# An antibody against an archaeal Rieske protein, side chain by side chain

Our starting design is an antibody Fv, set against a Rieske (2Fe-2S) protein from a Candidatus Bathyarchaeota archaeon. All structures and outcomes here are model predictions, and experiments might show something different.

The target: MPSIDEADLKDGTMKMVNVSGKDILLARIGNEVFGVSNICPCRGCDLSKGKLEGYIVSCPCHDWKFDVRTGVYLKTNKKVLTIYRCKIENGKIHIEIF

The starting design: VH: QVQLQESGPGLVKPSETLSLTCTVSGGSISDVYDYWGWIRQPPGKGLEWIGSINILGFTDYNPSLKSRVTISVDTSKNQFSLKMNSMTAADTAVYYCAREGLRRVGGGGSQYTFTIDYWGQGTLVTVSS VL: QSALTQPPSVSGAPGQRVAISCTGSSALIGADSRIHWYQQLPRTAPKLLIYGGRNRPSGVPDRFSGSQSGTSASLVITGLQPEDEADYFCQSLDSSTMSDVFGTGTKVTVL

A model of the two together, with the target as the first chain:
């Protein structure tokens, strides 16, 4: 299971990681870490360059908003982003890749 | 390999509506990152993008054509379509359907881009009385 | 007013090098390269030739190359062949309107 150091992802921030050939956005809220696809369906804008407010990531190109807990696009309530399960264990953030 | 085929009338009267369908084979309309679009080329002239749609119904249209264009998708038939109202002689062109897909670019710190990687063969639409 | 401008024509003898410029605003030709090139042989549909500034799809000869600097991109053909006689279009996505924008097109003539 790929991992990164917990210290590399501060509370309230997000970071793109490339693991197992996938670009994954990691978002940290408190002691929770969420992983979603980093590529916005609005023709591929980089979500890591957007904003994280609570559980909501905003795409930098067109301000499309997604809930990182569910992968849901807020305008339609449809799931559009792939979810990657994450856990914090022994100072590392582990990322589940299928 | 994905293949795209346009179908529809080759002749349209002025002021009427063009209706074209693109049938997709060798692949499916199923990925949220794929955009299915229309491009036209007046005889002897350049390419003009008309618009595109993804499987969720997100559409983008050329601003100069937006008021008279509708693009739709039917995943059950593996097809997408173009309607263009109020046709004039200036709309005479070869109409291509196309797929715009996600591609990985670069090595370290790599990014993605969207590119038009599959084109139909085109269908000539003539607007004439 | 987003536009990608190309020279109307360029020419060269077999074996020579030709270059096709593509110029536009920073919204179209930015720091992150998104310029694509299409070859349109006579009476055929366009075909993807170069994507993401410099990447060749499988089957495209290595005599075709792309580059980008500032608000300009370039397609270079080395070792020009008679079959390279075609129209060439650059293309980008205008991120402000989410519109695909094609260049004005360049006819390459092999002398």

Numbering is sequential along each chain, with no antibody scheme applied.

The Fv sits over the target loop running from Ile39 to Gly44. Target Arg43 forms salt bridges with heavy-chain Asp60 and Glu100 and light-chain Asp100. Heavy-chain Tyr33 and Tyr35 hydrogen-bond to the loop's backbone, while heavy-chain Leu56 and Phe58 cover a neighbouring patch of target Trp64, Tyr73 and Val80. We compare each mutant with the best design so far, the incumbent.

## 1. Heavy-chain Tyr112 to Ala, light-chain Ser95 to Lys

With these replacements, predicted binding is essentially unaffected, so the incumbent stays. In CDR-H3, alanine keeps the tyrosine's contact with target Ile39 but loses Asp23, while heavy-chain Ser110 picks up target Met16. The lysine only grazes target Gly44. The large ring seems dispensable here, although compensation could hide a cost.

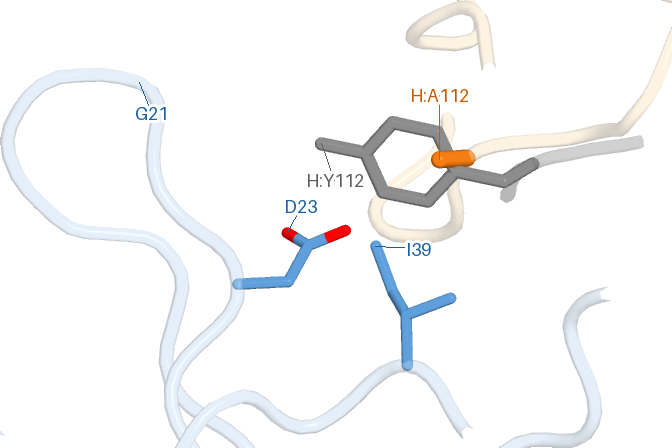
Heavy-chain Tyr112 to Ala near target Asp23 and Ile39, with the old side chain gray, the new one orange and target residues blue. Dashes in these pictures mark polar contacts in a single prediction; a bond that most other predictions lack is treated as absent in the text.

## 2. Heavy-chain Val32 to Tyr and Arg104 to Val

This interface is likely worse than the incumbent's. In CDR-H1, the bulkier tyrosine trades the valine's contact with target Pro41 for Val80. Removing the arginine ends its faint contacts around target Asp23, and takes a positive charge away from that acid. Either replacement could be responsible.

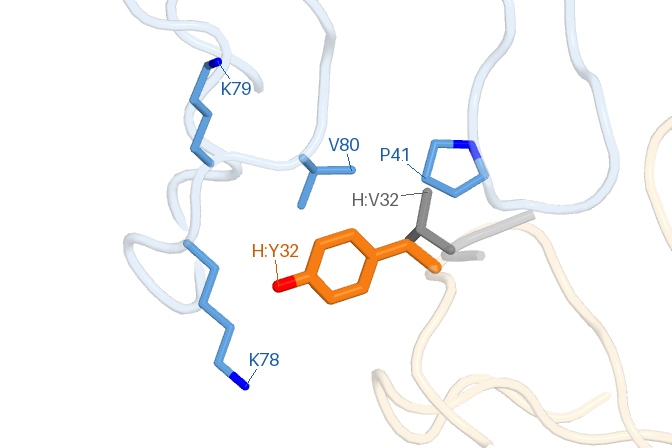
Heavy-chain Val32 to Tyr near target Pro41 and Val80.

## 3. Light-chain Leu93 to Tyr and Met98 to Asp

Predicted affinity improves, and both CDR-L3 replacements carry forward. The tyrosine lies against target Arg43, which leucine hardly reached. The methionine rested on target His62 and bonded to Arg43 through its backbone; aspartate instead hydrogen-bonds to His62. Aromatic rings suit arginine, and carboxylates suit histidine, so either may help, even though heavy-chain Asp60 loses its salt bridge.

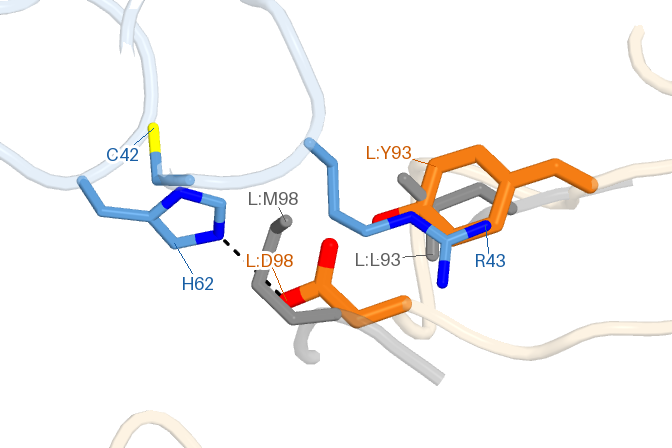
Light-chain Met98 to Asp and Leu93 to Tyr beside target Arg43 and His62.

## 4. Heavy-chain Leu56 to Tyr

Here the incumbent has a large advantage in predicted binding. In CDR-H2, the leucine now nestles among target Pro41, Trp64, Tyr73 and Val80. Tyrosine keeps only Val80 of these, reaching instead to Lys78 and the Lys79 backbone. The ring is probably too large for this hydrophobic niche.

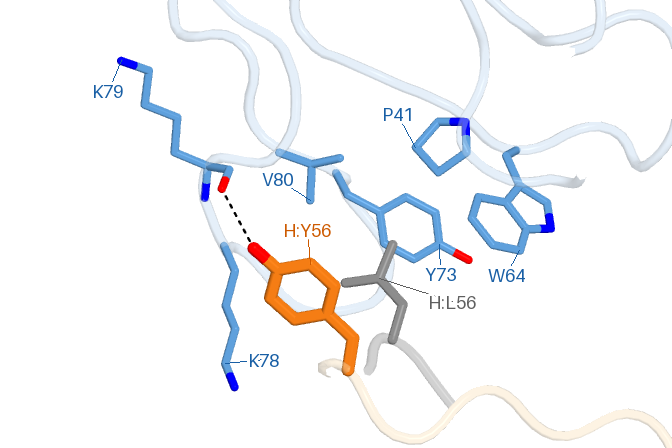
Heavy-chain Leu56 to Tyr among target Pro41, Trp64, Tyr73, Lys78 and Val80.

## 5. Heavy-chain Tyr35 to Trp

The model disfavours binding with this replacement. Yet tryptophan preserves the hydrogen bond to the target Pro41 backbone and the contact with Arg43, and adds Cys42. Further contacts appear elsewhere, so the contacts do not explain the loss.

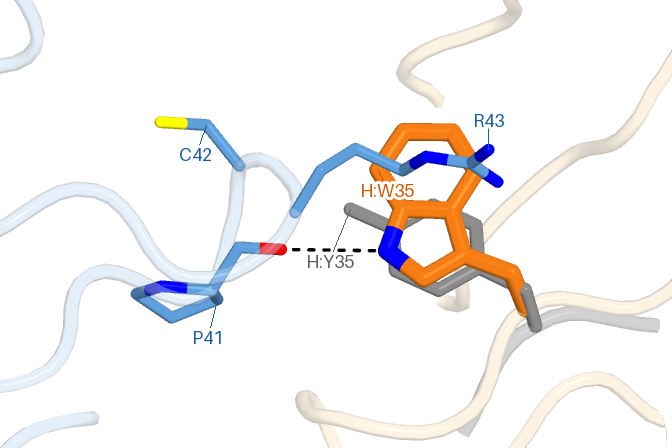
Heavy-chain Tyr35 to Trp beside target Pro41, Cys42 and Arg43.

## 6. Light-chain Tyr93 to Trp

This interface is likely about equal to the incumbent's, and we keep tyrosine. Both rings lie against target Arg43. Its other partners shuffle: heavy-chain Ser52 and Asp60 engage it as light-chain Asp100 lets go. Either aromatic face seems to serve.

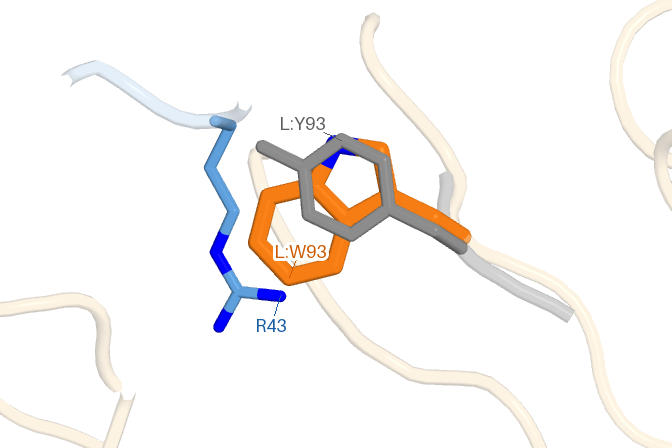
Light-chain Tyr93 to Trp beside target Arg43.

## 7. Heavy-chain Leu56 to Val

Predicted affinity is maintained, and leucine stays. Valine holds target Trp64 and Val80 but gives up Pro41 and Tyr73, while heavy-chain Tyr112 gains a hydrogen bond to target Asp23. Apparently this niche accepts a smaller aliphatic group much more readily than a tyrosine.

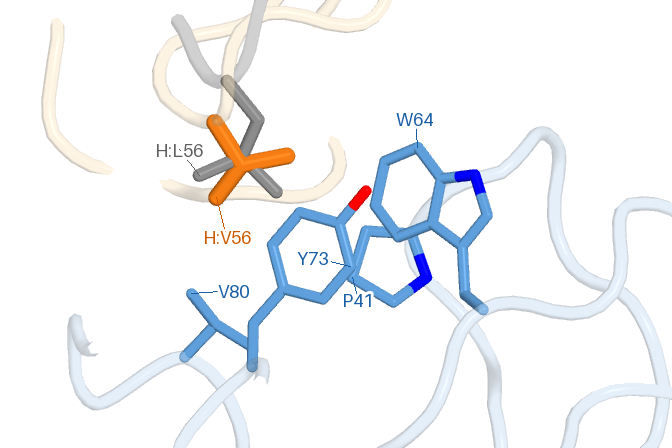
Heavy-chain Leu56 to Val among target Pro41, Trp64, Tyr73 and Val80.

## 8. Heavy-chain Tyr33 to Phe, light-chain Asp98 to Ser

The predicted advantage goes to the incumbent, by a wide margin. Phenylalanine still covers target Ile39 and Pro41, but without a hydroxyl it cannot bond to the Ile39 backbone. Serine loses the aspartate's hydrogen bond to target His62. Two polar links vanish together, so we cannot divide the cost.

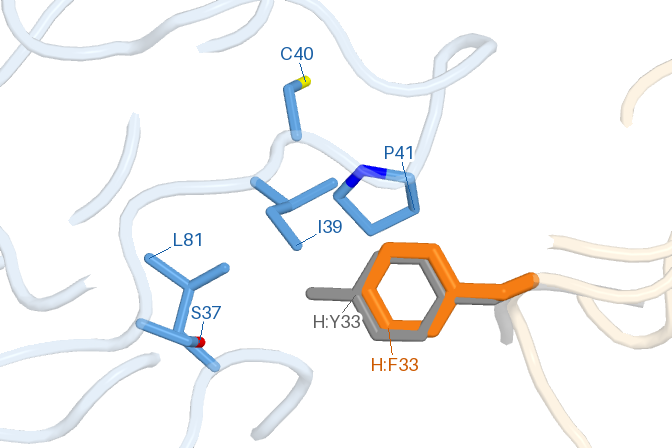
Heavy-chain Tyr33 to Phe near target Ile39 and Pro41.

## 9. Heavy-chain Tyr33 to Ser, light-chain Asp98 to Glu

Under these replacements, predicted binding is strongly disfavoured. Glutamate retains the bond to target His62, but serine loses all the tyrosine's contacts with target Ile39 and Pro41. New polar links elsewhere do not rescue it. Suspicion falls on the missing tyrosine, though neither replacement is isolated.

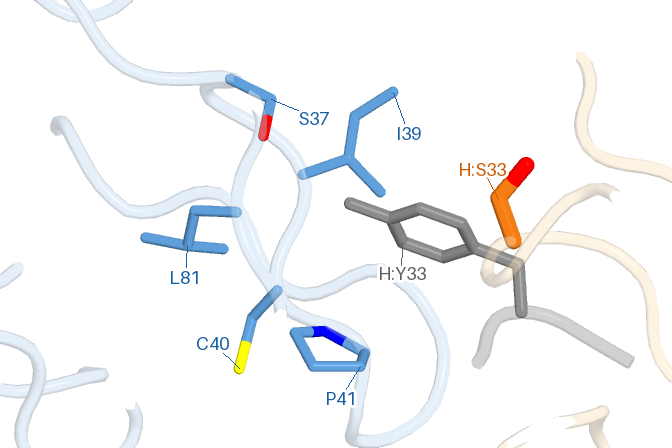
Heavy-chain Tyr33 to Ser near target Ile39 and Pro41.

## 10. Light-chain Asp98 to Val

This interface is likely worse than the incumbent's. Valine cannot form a side-chain hydrogen bond and only brushes target His62. Heavy-chain Asp60 regains its salt bridge to target Arg43, but that is not enough. This single replacement suggests that the histidine wants a polar partner.

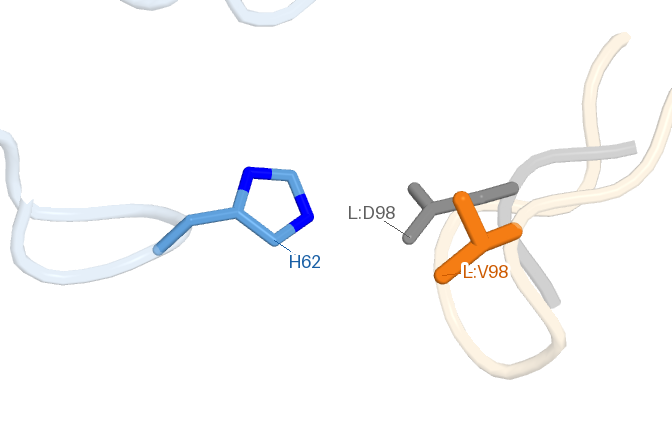
Light-chain Asp98 to Val beside target His62.

## 11. Heavy-chain Asp60 to Glu and Gly109 to Pro

Predicted affinity rises, and this mutant becomes the incumbent. One carbon longer, glutamate turns a marginal contact with target Arg43 into packing and a salt bridge. Proline meets target Met16 and Asn18, where glycine had no lasting contact, and the heavy-chain Ser110 backbone bonds to target Asp23. Longer reach and a stiffer CDR-H3 are both plausible reasons.

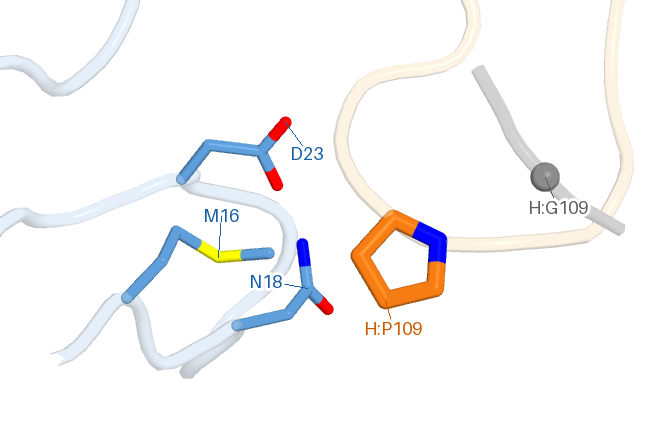
Heavy-chain Gly109 to Pro near target Met16, Asn18 and Asp23, with the old binder laid onto the new pose.

## 12. Heavy-chain Tyr35 to Phe and Arg104 to Tyr

In predicted binding, the incumbent comes out ahead. Phenylalanine stays against target Arg43 but loses the tyrosine's hydrogen bonds to the backbone of Pro41 and Arg43. Heavy-chain Tyr104 finds no stable partner, and nearby CDR-H3 contacts with target Met16 and Asp23 lapse. The lost hydroxyl may matter, but so may the lost arginine.

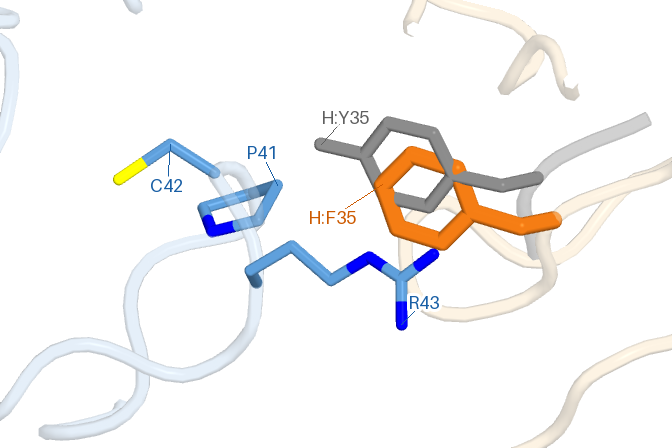
Heavy-chain Tyr35 to Phe beside target Pro41, Cys42 and Arg43.

## 13. Heavy-chain Tyr35 to Gly and Tyr112 to Asn

Binding is predicted to be less favourable. Asparagine preserves its predecessor's hydrogen bond to target Asp23 and contact with Ile39. Glycine makes no lasting contact, although heavy-chain Asn54 steps in at the target Pro41 backbone. The missing heavy-chain Tyr35 is the likelier cause, but we cannot separate the two.

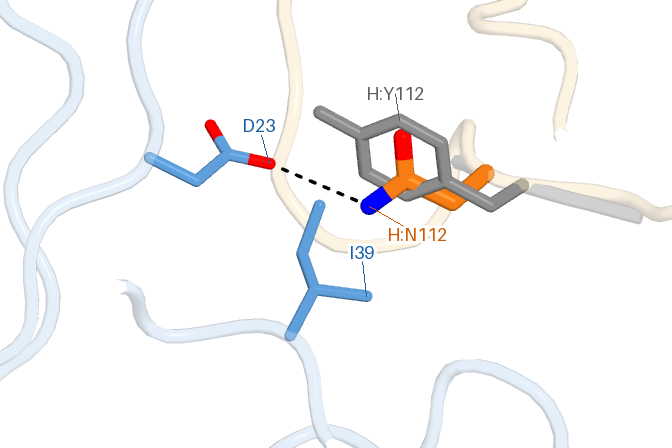
Heavy-chain Tyr112 to Asn beside target Asp23 and Ile39.

## 14. Light-chain Tyr93 to Asp

This interface is likely poorer than the incumbent's. Aspartate swaps the ring's packing for a salt bridge to target Arg43. That arginine already has acidic partners, so another may offer less than the aromatic face that tyrosine or tryptophan supplies.

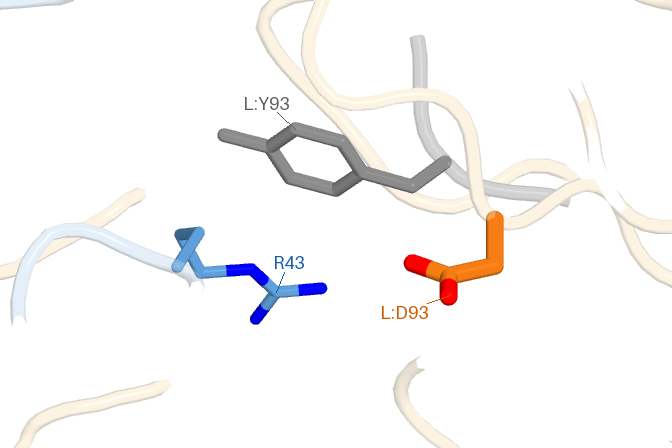
Light-chain Tyr93 to Asp beside target Arg43.

## 15. Heavy-chain Phe114 to Asn

Predicted affinity improves, and we carry the asparagine forward. This CDR-H3 position keeps its contact with target Arg43 and gives up Gly44. Heavy-chain Tyr35 and Glu60 also each lose an interaction with that arginine. The contacts do not explain the gain; perhaps a smaller, polar side chain suits these charged surroundings.

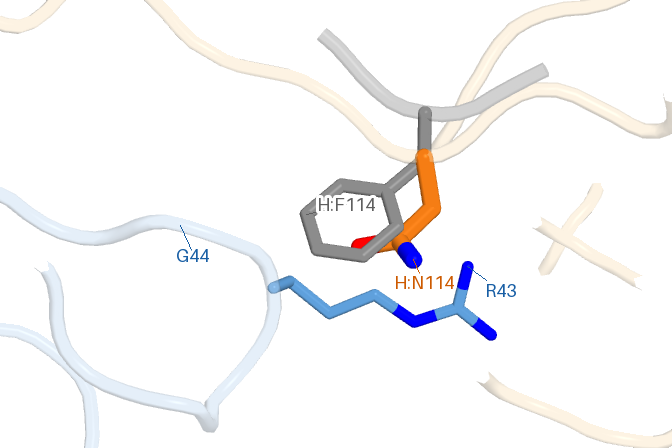
Heavy-chain Phe114 to Asn beside target Arg43 and Gly44.

## 16. Heavy-chain Phe58 to Tyr

The prediction is a tie, so phenylalanine stays. Tyrosine keeps target Trp64 but loses His62, and heavy-chain Leu56 slips off target Pro41. The added hydroxyl finds no hydrogen bond to the target, so the shared ring probably does the work.

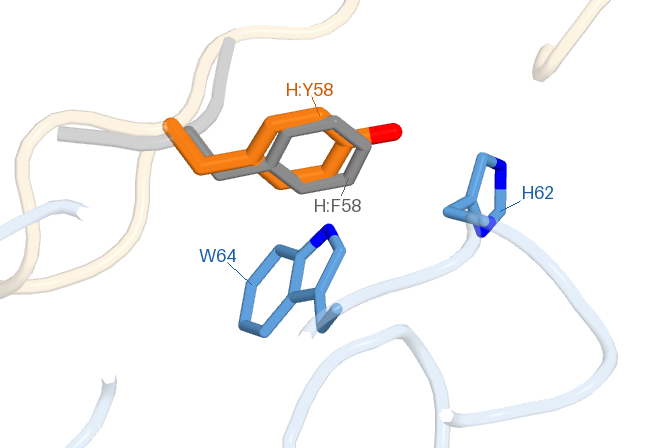
Heavy-chain Phe58 to Tyr beside target His62 and Trp64.

## 17. Heavy-chain Asn54 to Gly and Leu102 to Ile

Predicted binding is about unchanged, and the incumbent stands. Glycine drops the asparagine's slight contacts with target Pro41 and Trp64. Isoleucine, like leucine, merely skims target Ile39 and Gly44. Both positions appear peripheral in this design.

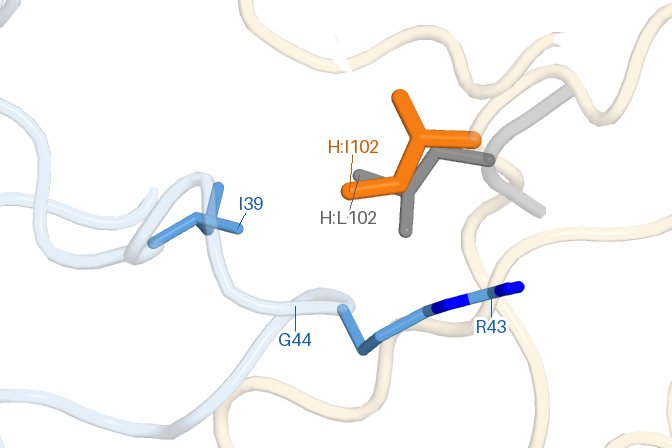
Heavy-chain Leu102 to Ile near target Ile39, Arg43 and Gly44.

## What this target wants

The best design overall is mutant 15, which carries light-chain Tyr93 and Asp98 with heavy-chain Glu60, Pro109 and Asn114. It is predicted to bind far better than the start, with a confidently modelled interface.

Its sequence: VH: QVQLQESGPGLVKPSETLSLTCTVSGGSISDVYDYWGWIRQPPGKGLEWIGSINILGFTEYNPSLKSRVTISVDTSKNQFSLKMNSMTAADTAVYYCAREGLRRVGGGPSQYTNTIDYWGQGTLVTVSS VL: QSALTQPPSVSGAPGQRVAISCTGSSALIGADSRIHWYQQLPRTAPKLLIYGGRNRPSGVPDRFSGSQSGTSASLVITGLQPEDEADYFCQSYDSSTDSDVFGTGTKVTVL

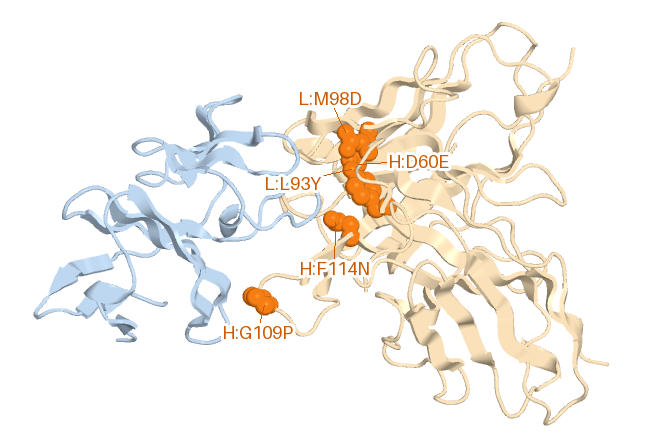
The final complex, with the target pale blue, the binder pale orange and side chains that differ from the start as orange spheres.

The predictions favour surrounding target Arg43 with mixed chemistry: acids at heavy-chain 60 and 100 and light-chain 100, an aromatic ring at light-chain 93, and asparagine over phenylalanine at heavy-chain 114. They favour tyrosines at heavy-chain 33 and 35 to bond with the target loop's backbone, although most of that evidence comes from paired replacements.

Around target Trp64, the preferred combination is leucine or valine at heavy-chain 56 with a ring at 58. Target His62 is best served by aspartate at light-chain 98. Proline at heavy-chain 109 adds contact with target Met16, though its benefit is never separated from that of heavy-chain Glu60.

The predictions argue against extra bulk at heavy-chain 35 or 56, valine at light-chain 98, and trading the ring at light-chain 93 for another acid. Throughout, they suggest that a well-fitted side chain matters more than an additional contact.